A phenylalanine on a strand of the target lies amid the surface examined here, with a tyrosine on another strand and an acidic loop close by. The target is a HicB-like antitoxin domain-containing protein from Lactobacillaceae, and the binder is a helical minibinder of 69 residues.

Target sequence: MTIVTYPIILHPETIGGYSVEVPDIAGGSWTQGETVGEAIAMAQDLIGTVLQNEEEFPEPTPITNLELREDDFSAFANVDLGEFRKTHATTDQPET

Starting binder: NLDLSPEEAMRRLYRALRKLVQAKTKEEAKEAFEEFQRYFNEYYDYFPEIMKEDAEDMYDIARAFYSML

Backbone model:
């Protein structure tokens, strides 16, 4: 069982929803969601997708070291990579 | 008190949560958490449903951070 945890930054958007920054994944990655819950779920999916085939994982940035805009906030995204691999094995093969 | 728009009240929640995440002492964390709770309790009933869901999720985040201290 391999659980990874990374800090994420949620940026509220003027038009609604949240853009999400995941600074430690793929040299800085972005996703989005319409709600806080969806934004976190999308970040978890991004982390799992990038890391599911890796044996070594990037070191998380300490959450207190993140640069936040005035209205930004942070959360931790936890991903069980073992569970992620089980539930996403078939969705990566749409052309078989 | 109730002079804030739902959007501005939500910004007060964002900023309180930001302060909590960045707190360096238990005293700072307590102040930020209480600030979050005050705005949450004061404005929750006036938020549209989608904002209520976000406020609840942010409260869960705040509780998780505060419990680590």
């Amino acid at each position: 069982m391999t659980i990874v945890t990374y800090p994420i930054i949620l940026h509220p958007e003027t038009i609604g929803g949240y853009s999400v920054e995941v600074p430690d994944i793929a040299g800085g990655s972005w996703t989005q969601g319409e709600t806080v819950g969806e934004a976190i779920a999308m970040a978890q999916d991004l982390i799992g997708t990038v890391l599911q085939n890796e044996e070594e994982f990037p070191e998380p940035t300490p959450i207190t070291n993140l640069e936040l805009r005035e209205d930004d906030f942070s959360a931790f995204a936890n991903v069980d990579l073992g569970e992620f691999r089980k539930t996403h094995a078939t969705t990566d093969q749409p052309e078989t | 008190n109730l002079d804030l728009s739902p959007e501005e009240a939500m910004r007060r929640l964002y900023r309180a949560l930001r302060k909590l995440v960045q707190a360096k002492t238990k005293e700072e964390a307590k102040e930020a958490f209480e600030e979050f709770q005050r705005y949450f309790n004061e404005y929750y009933d006036y938020f549209p449903e989608i904002m209520k869901e976000d406020a609840e999720d942010m409260y869960d985040i705040a509780r998780a951070f505060y419990s680590m201290l």

All structures and changes in binding described here are computed predictions, and none has been confirmed by measurement.

That phenylalanine is the target's Phe73, and at the start the binder's Tyr14, Leu17 and Met58 all rest against it. The binder's first helix also presents Arg11, Arg15 and Arg18 to the target loop that holds Glu70 and Asp71, while its third helix runs from the target's Thr35 to Phe76. Each step makes one or two swaps in the incumbent, the best design so far.

With Arg18→Phe and Asp54→Glu, would the binder hold the target more firmly? No, it is predicted to hold far less firmly. In the incumbent, the binder's Arg18 hydrogen-bonds to the target backbone at Leu68 and Arg69. Asp54, on the third helix, hydrogen-bonds to the target's Tyr18 and the backbone of Val36. Phenylalanine cannot make arginine's bonds, and the longer glutamate may overshoot aspartate's partners. The variant cannot be placed reliably on the target, however, and neither swap can be blamed alone.

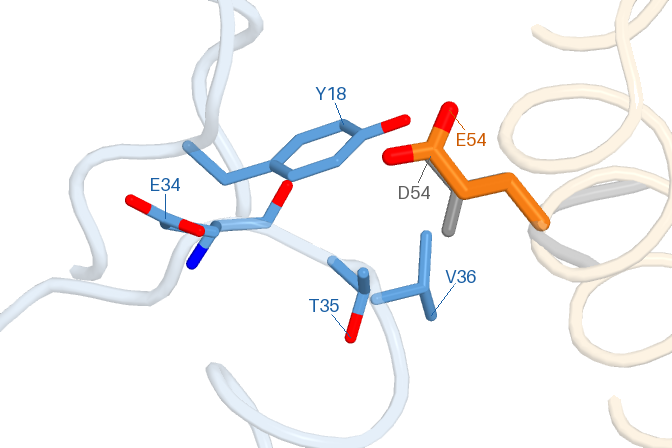
Asp54→Glu, with the variant laid onto the earlier pose, showing the old side chain in gray, the new one in orange and the target's Tyr18, Glu34, Thr35 and Val36 in blue. Throughout, dashed lines are the polar contacts of just the one model drawn; the discussion ignores those that don't recur across predictions.

Would the Met58→Leu variant bind less well than the incumbent? No, it is predicted to bind better. From the third helix, methionine touches the target's Phe73, whereas leucine touches both Phe73 and Val36. A branched hydrophobic side chain plausibly fills the space between them better than a slender, flexible one. Leu58 is carried forward.

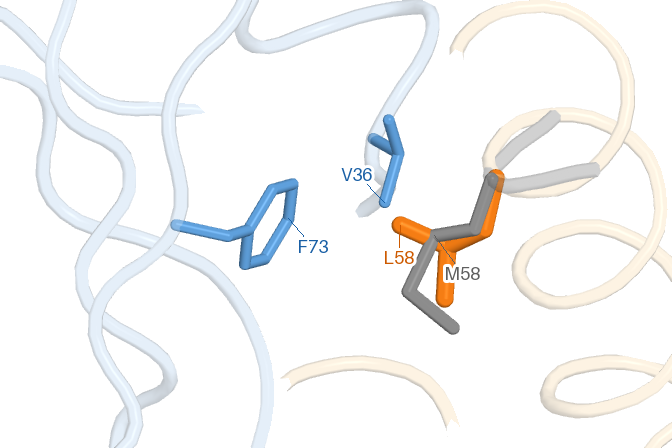
Met58→Leu beside the target's Val36 and Phe73.

Would Phe65→Tyr help or hurt the interaction? It hurts, according to the prediction. Phe65, late in the binder's third helix, lies against the target's Ile63, Ser74, Ala75 and Phe76. Tyrosine keeps Ile63 and Phe76 but loses Ser74 and Ala75, which suggests that the ring must shift to accommodate a hydroxyl on this largely nonpolar patch. Phenylalanine stays.

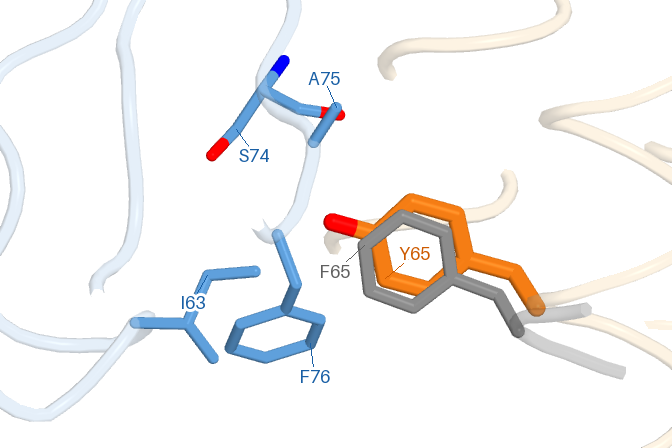
Phe65→Tyr with the target's Ile63, Ser74, Ala75 and Phe76.

Does Arg11→Met undermine what the incumbent already does well? Yes, modelled binding weakens. Both side chains rest against the target's Asp71, so the contacts alone do not explain the result. Charge is a likely reason: arginine complements the aspartate, and forms a salt bridge with it in the starting design, while methionine is neutral. The swap is dropped.

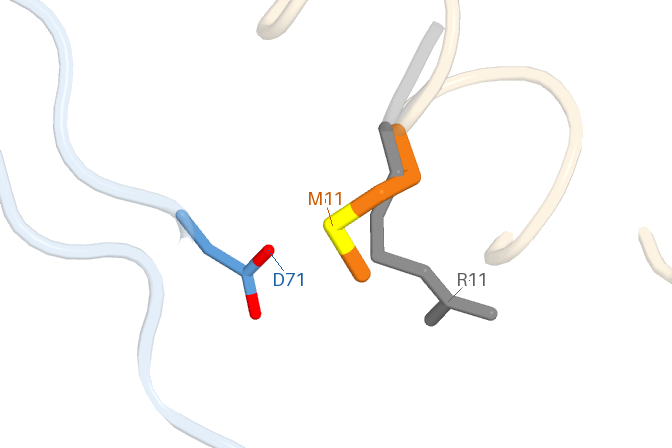
Arg11→Met next to the target's Asp71.

Would Tyr14→Asn give the binder a firmer hold? No, the computed hold is far weaker. The binder's Tyr14 nestles among the target's Pro12, Tyr18 and Phe73 and hydrogen-bonds to that Tyr18. With asparagine, no dependable bound arrangement emerges. Its short amide can form hydrogen bonds, but probably offers neither the reach nor the broad face of a ring. The incumbent stands.

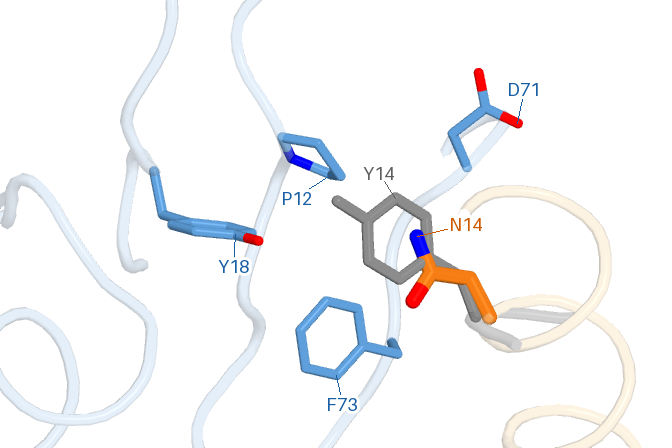
Tyr14→Asn among the target's Pro12, Tyr18, Asp71 and Phe73.

Would a variant with Tyr14→Arg and Leu58→Met bind less well than the incumbent? Yes, it is expected to bind less well. Arginine still reaches the target's Pro12 and Phe73, but gives up both the packing and the hydrogen bond with Tyr18. Methionine loses the target's Val36, undoing the earlier gain, and the binder's Arg11 slips away from Asp71. Either swap could contribute, and neither is kept.

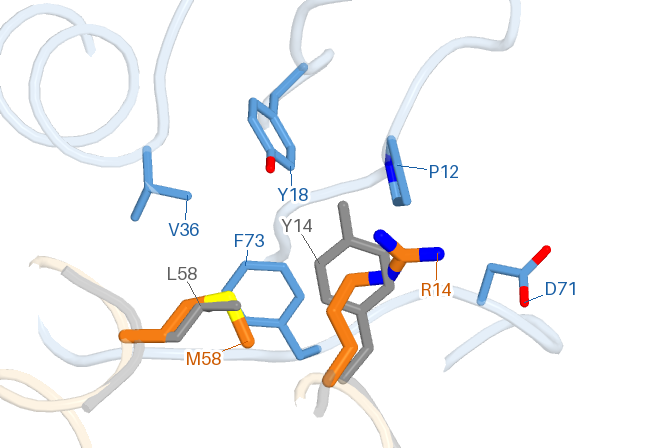
Tyr14→Arg and Leu58→Met with the target's Pro12, Tyr18, Val36, Asp71 and Phe73.

Is Gln22→Arg a help or a hindrance? Neither, really, as predicted binding is about the same. On the first helix, glutamine only grazes the target's Leu68. Arginine settles against it and hydrogen-bonds to the backbone of the target's Leu66, while elsewhere the binder's Phe65 loses touch with Ser74. An added hydrogen bond need not be a net gain, perhaps because it competes with water or comes with losses elsewhere. Gln22 remains.

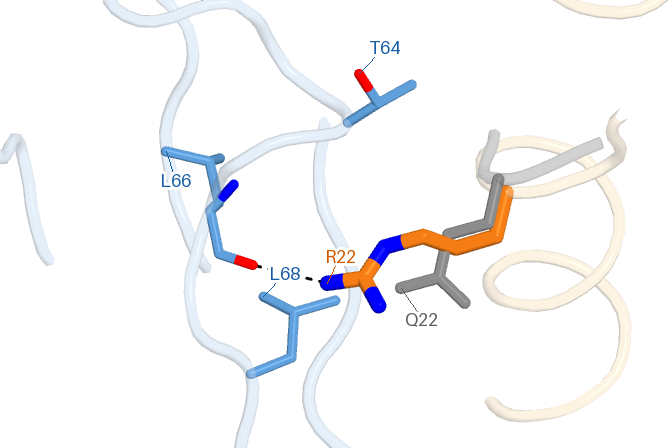
Gln22→Arg near the target's Thr64, Leu66 and Leu68.

Do Tyr14→Arg and Phe65→Thr together undermine the incumbent? Yes, they weaken the modelled interaction. Arginine again keeps the target's Pro12 and Phe73 without engaging Tyr18, and the binder's Arg11 again leaves Asp71. Threonine makes no lasting contact, presumably being too short to reach the patch that phenylalanine covers. The cost cannot be divided between the swaps, and both are set aside.

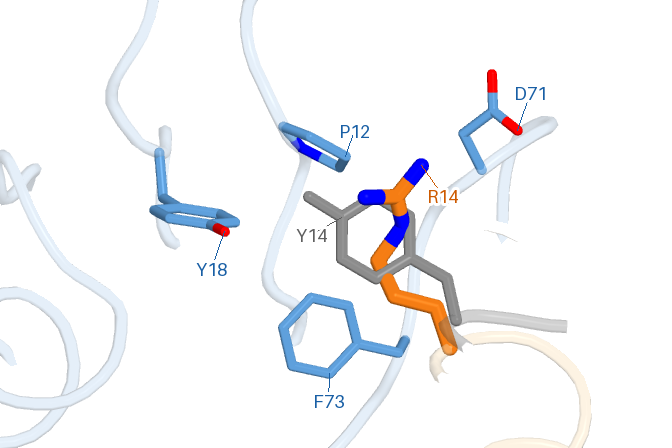
Tyr14→Arg beside the target's Pro12, Tyr18, Asp71 and Phe73.

With Tyr14→Lys, would the binder grip more firmly? No, its predicted grip is far weaker. The variant has no trustworthy placement, so its contacts cannot be read. Lysine is long, but lacks a flat group to lay against the target's Pro12, Tyr18 and Phe73. Arginine has both length and a flat tip, which may be why it retains some of tyrosine's contacts where lysine and asparagine leave the complex uncertain. Tyr14 stays.

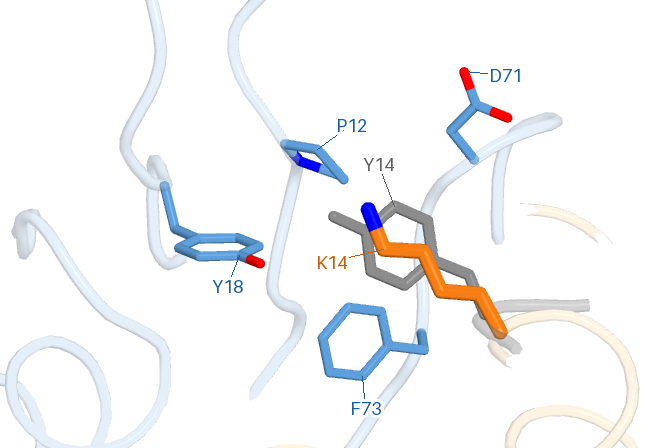
Tyr14→Lys with the target's Pro12, Tyr18, Asp71 and Phe73.

Would the Val21→Ile variant bind the target less well? No, it is computed to bind better. Valine, on the first helix, touches the target's Ile63, whereas isoleucine meets Phe73 and Ser74 instead. The extra carbon seems to bring a similar hydrophobic side chain into the cluster around the target's central phenylalanine. Ile21 joins Leu58 in the incumbent.

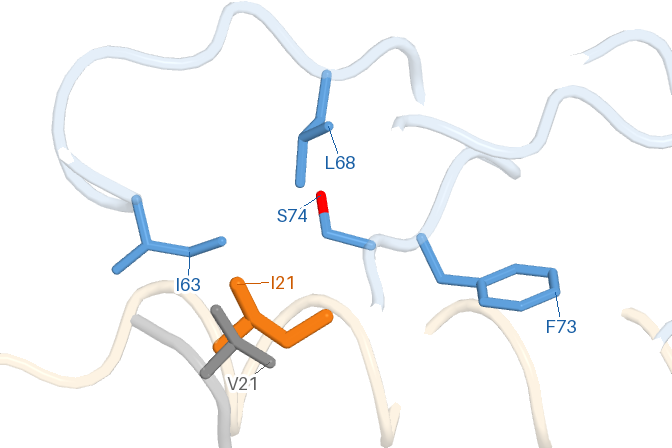
Val21→Ile among the target's Ile63, Leu68, Phe73 and Ser74.

Would Arg15→Asn with Asp54→Val help or hurt? The pair is predicted to hurt badly. The binder's Arg15 forms salt bridges with the target's Glu70 and Asp71, which neutral asparagine cannot do. Valine has no polar group to take over Asp54's hydrogen bonds to the target's Tyr18 and Val36. Either loss could matter, but without a reliable model of the complex this remains an inference. Both swaps are discarded.

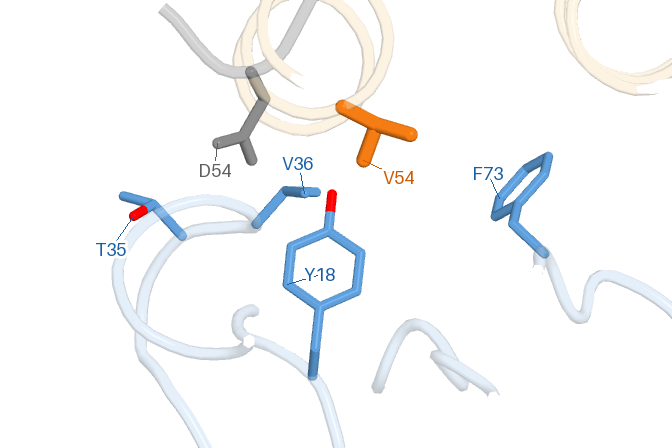
Asp54→Val with the target's Tyr18, Thr35, Val36 and Phe73.

Does Ile50→Lys undermine the incumbent's hold? No, the variant keeps pace in the prediction. Isoleucine, early in the third helix, leans on the target's Thr35, while lysine merely brushes Glu34 and forms no salt bridge with it. The Thr35 contact from this position therefore appears to count for little. With nothing gained, Ile50 is retained.

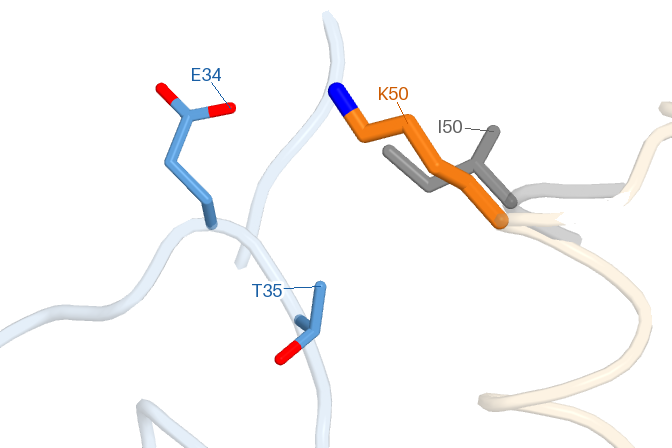
Ile50→Lys near the target's Glu34 and Thr35.

Given Glu7→Arg and Pro48→Ser, would the binder hold on more firmly? Yes, a firmer hold is predicted. Glu7, on the first helix, has no lasting contact, and arginine only skims the target's Glu13, Thr14, Ile15 and Gly16. Position 48, in a binder loop, has no steady partner before or after, and the binder's Ile50 loses Thr35. These contacts explain little. A positive charge may suit the acidic surroundings better, or serine may let the loop adjust, but neither swap is tested alone. Both are carried forward.

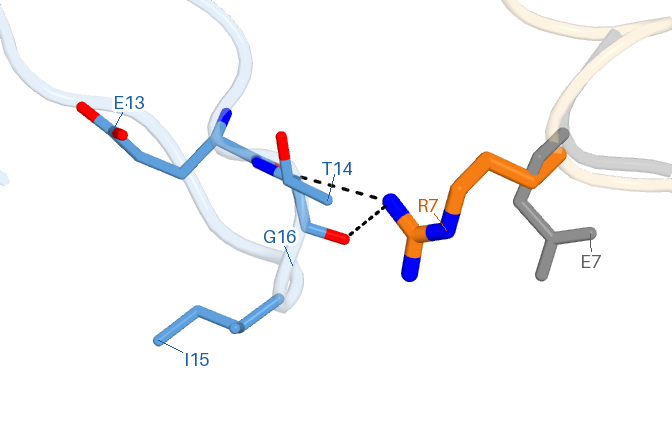
Glu7→Arg alongside the target's Glu13, Thr14, Ile15 and Gly16.

Would a variant carrying Arg15→Glu and Phe65→Tyr bind less well than the incumbent? Yes, it is modelled to bind far less well. Glutamate loses the salt bridges to the target's Glu70 and Asp71 and is probably repelled by them. Tyrosine this time hydrogen-bonds to the side chain and backbone of the target's Ser74, but again loses Ala75. The disturbance spreads: the binder's Arg18 loses its bond to the target's Arg69 backbone, and the binder's Gln22 and Ile61 part from Leu68 and Phe73 respectively. Tyrosine alone costs less in an earlier design, which hints that the charge reversal adds to the damage. Neither is kept.

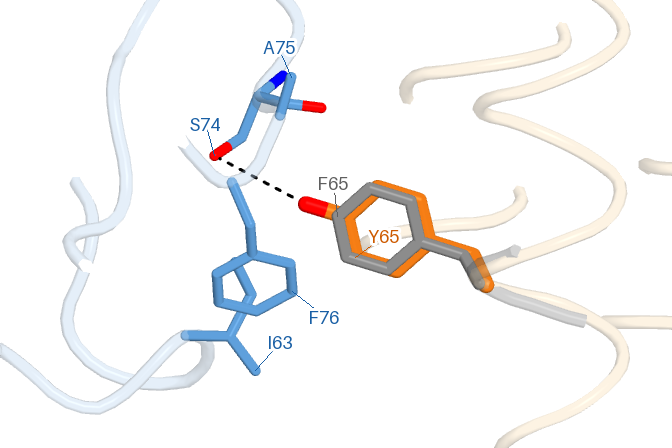
Phe65→Tyr beside the target's Ile63, Ser74, Ala75 and Phe76.

Would Asp54→His help or hurt the interaction? It hurts greatly in the prediction. Aspartate tucks against the target's Tyr18, Thr35 and Val36, where its small carboxylate is well suited to accept hydrogen bonds from a tyrosine hydroxyl and a backbone amide. The histidine variant finds no convincing position on the target, probably because a bulkier, mostly neutral ring cannot reproduce that geometry. Here a swap at position 54 is enough by itself for a large loss, and Asp54 stays.

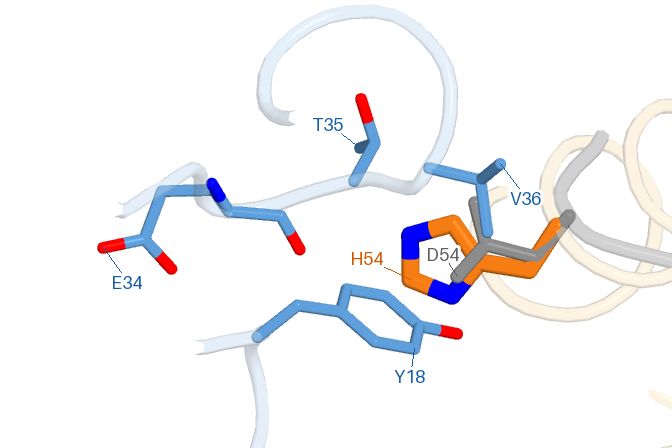
Asp54→His, with the variant laid onto the earlier pose, near the target's Tyr18, Glu34, Thr35 and Val36.

Does Arg11→Ile undermine what the incumbent does well? Yes, expected binding falls. In this incumbent, Arg11 both lies against the target's Asp71 and forms a salt bridge with it, while isoleucine scarcely reaches it. As with methionine, a neutral hydrophobic side chain seems a poor substitute for a long, positive one beside this loop. Arginine is retained.

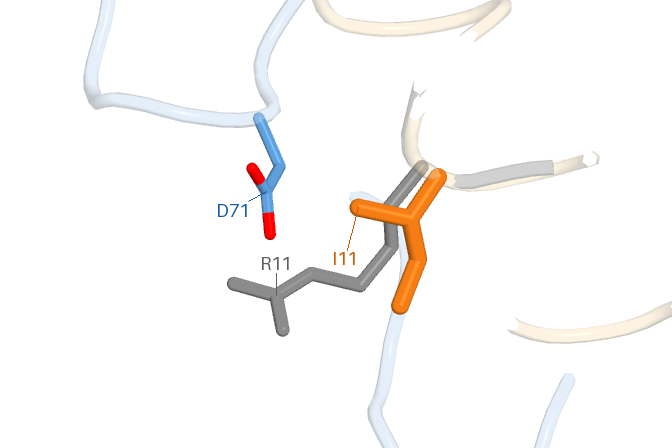
Arg11→Ile next to the target's Asp71.

Would Arg11→Pro and Ile61→Val tighten the binder's hold? No, the computed hold is far looser, and the variant has no reliable bound arrangement. Proline cannot form the salt bridge with the target's Asp71 and may also disrupt the first helix. Valine shortens a third-helix side chain that rests on the target's Phe73 and Ala75. Their separate effects are unknown, and both are dropped.

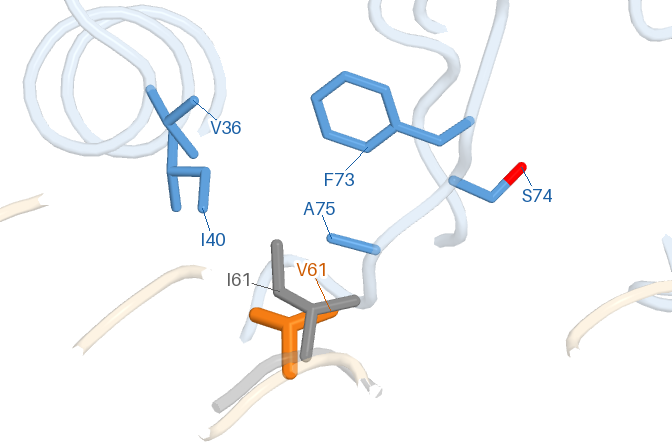
Ile61→Val, with the variant laid onto the earlier pose, among the target's Val36, Ile40, Phe73, Ser74 and Ala75.

The best design overall carries Glu7→Arg, Val21→Ile, Pro48→Ser and Met58→Leu. It is predicted to bind far better than the starting design, and its interface is modelled with confidence.

Final binder: NLDLSPREAMRRLYRALRKLIQAKTKEEAKEAFEEFQRYFNEYYDYFSEIMKEDAEDLYDIARAFYSML

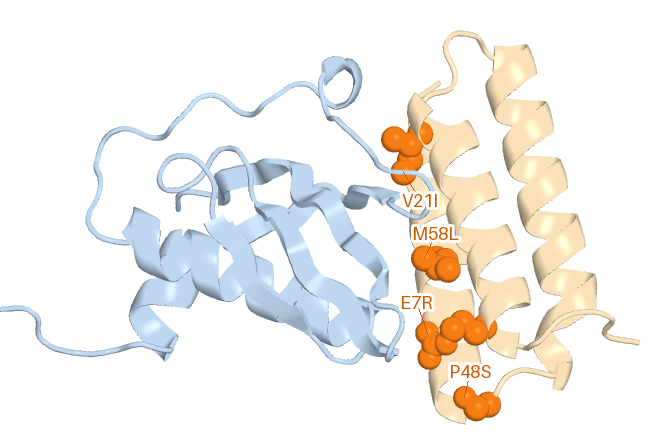
The whole final complex, with the target in pale blue, the binder in pale orange and the side chains that differ from the start as orange spheres.

Against this target, the predictions favor a close hydrophobic fit around its Phe73, supplied by the binder's Tyr14, Leu17, Ile21, Leu58 and Ile61. Modest changes of shape pay here, with isoleucine preferred to valine at 21 and leucine to methionine at 58, although leucine's added contact with the target's Val36 does not persist in the final model. They also favor phenylalanine at binder position 65, covering the target's Ile63 and its strand from Ser74 to Phe76.

Among polar contacts, they favor tyrosine at 14 and aspartate at 54, both bonded to the target's Tyr18, with the aspartate also holding the Val36 backbone. Arginines at binder positions 11 and 15 suit the target's Glu70 and Asp71, and the binder's Arg18 engages that loop's backbone, though only position 11 is tested alone. Arg7 and Ser48 are favored as a pair, while positions 22 and 50 accept a positive side chain without clear benefit. What the predictions suggest avoiding is losing the ring at 14, replacing the aspartate at 54, adding a hydroxyl or shrinking the side chain at 65, and facing the acidic loop with neutral or negative residues in place of arginine.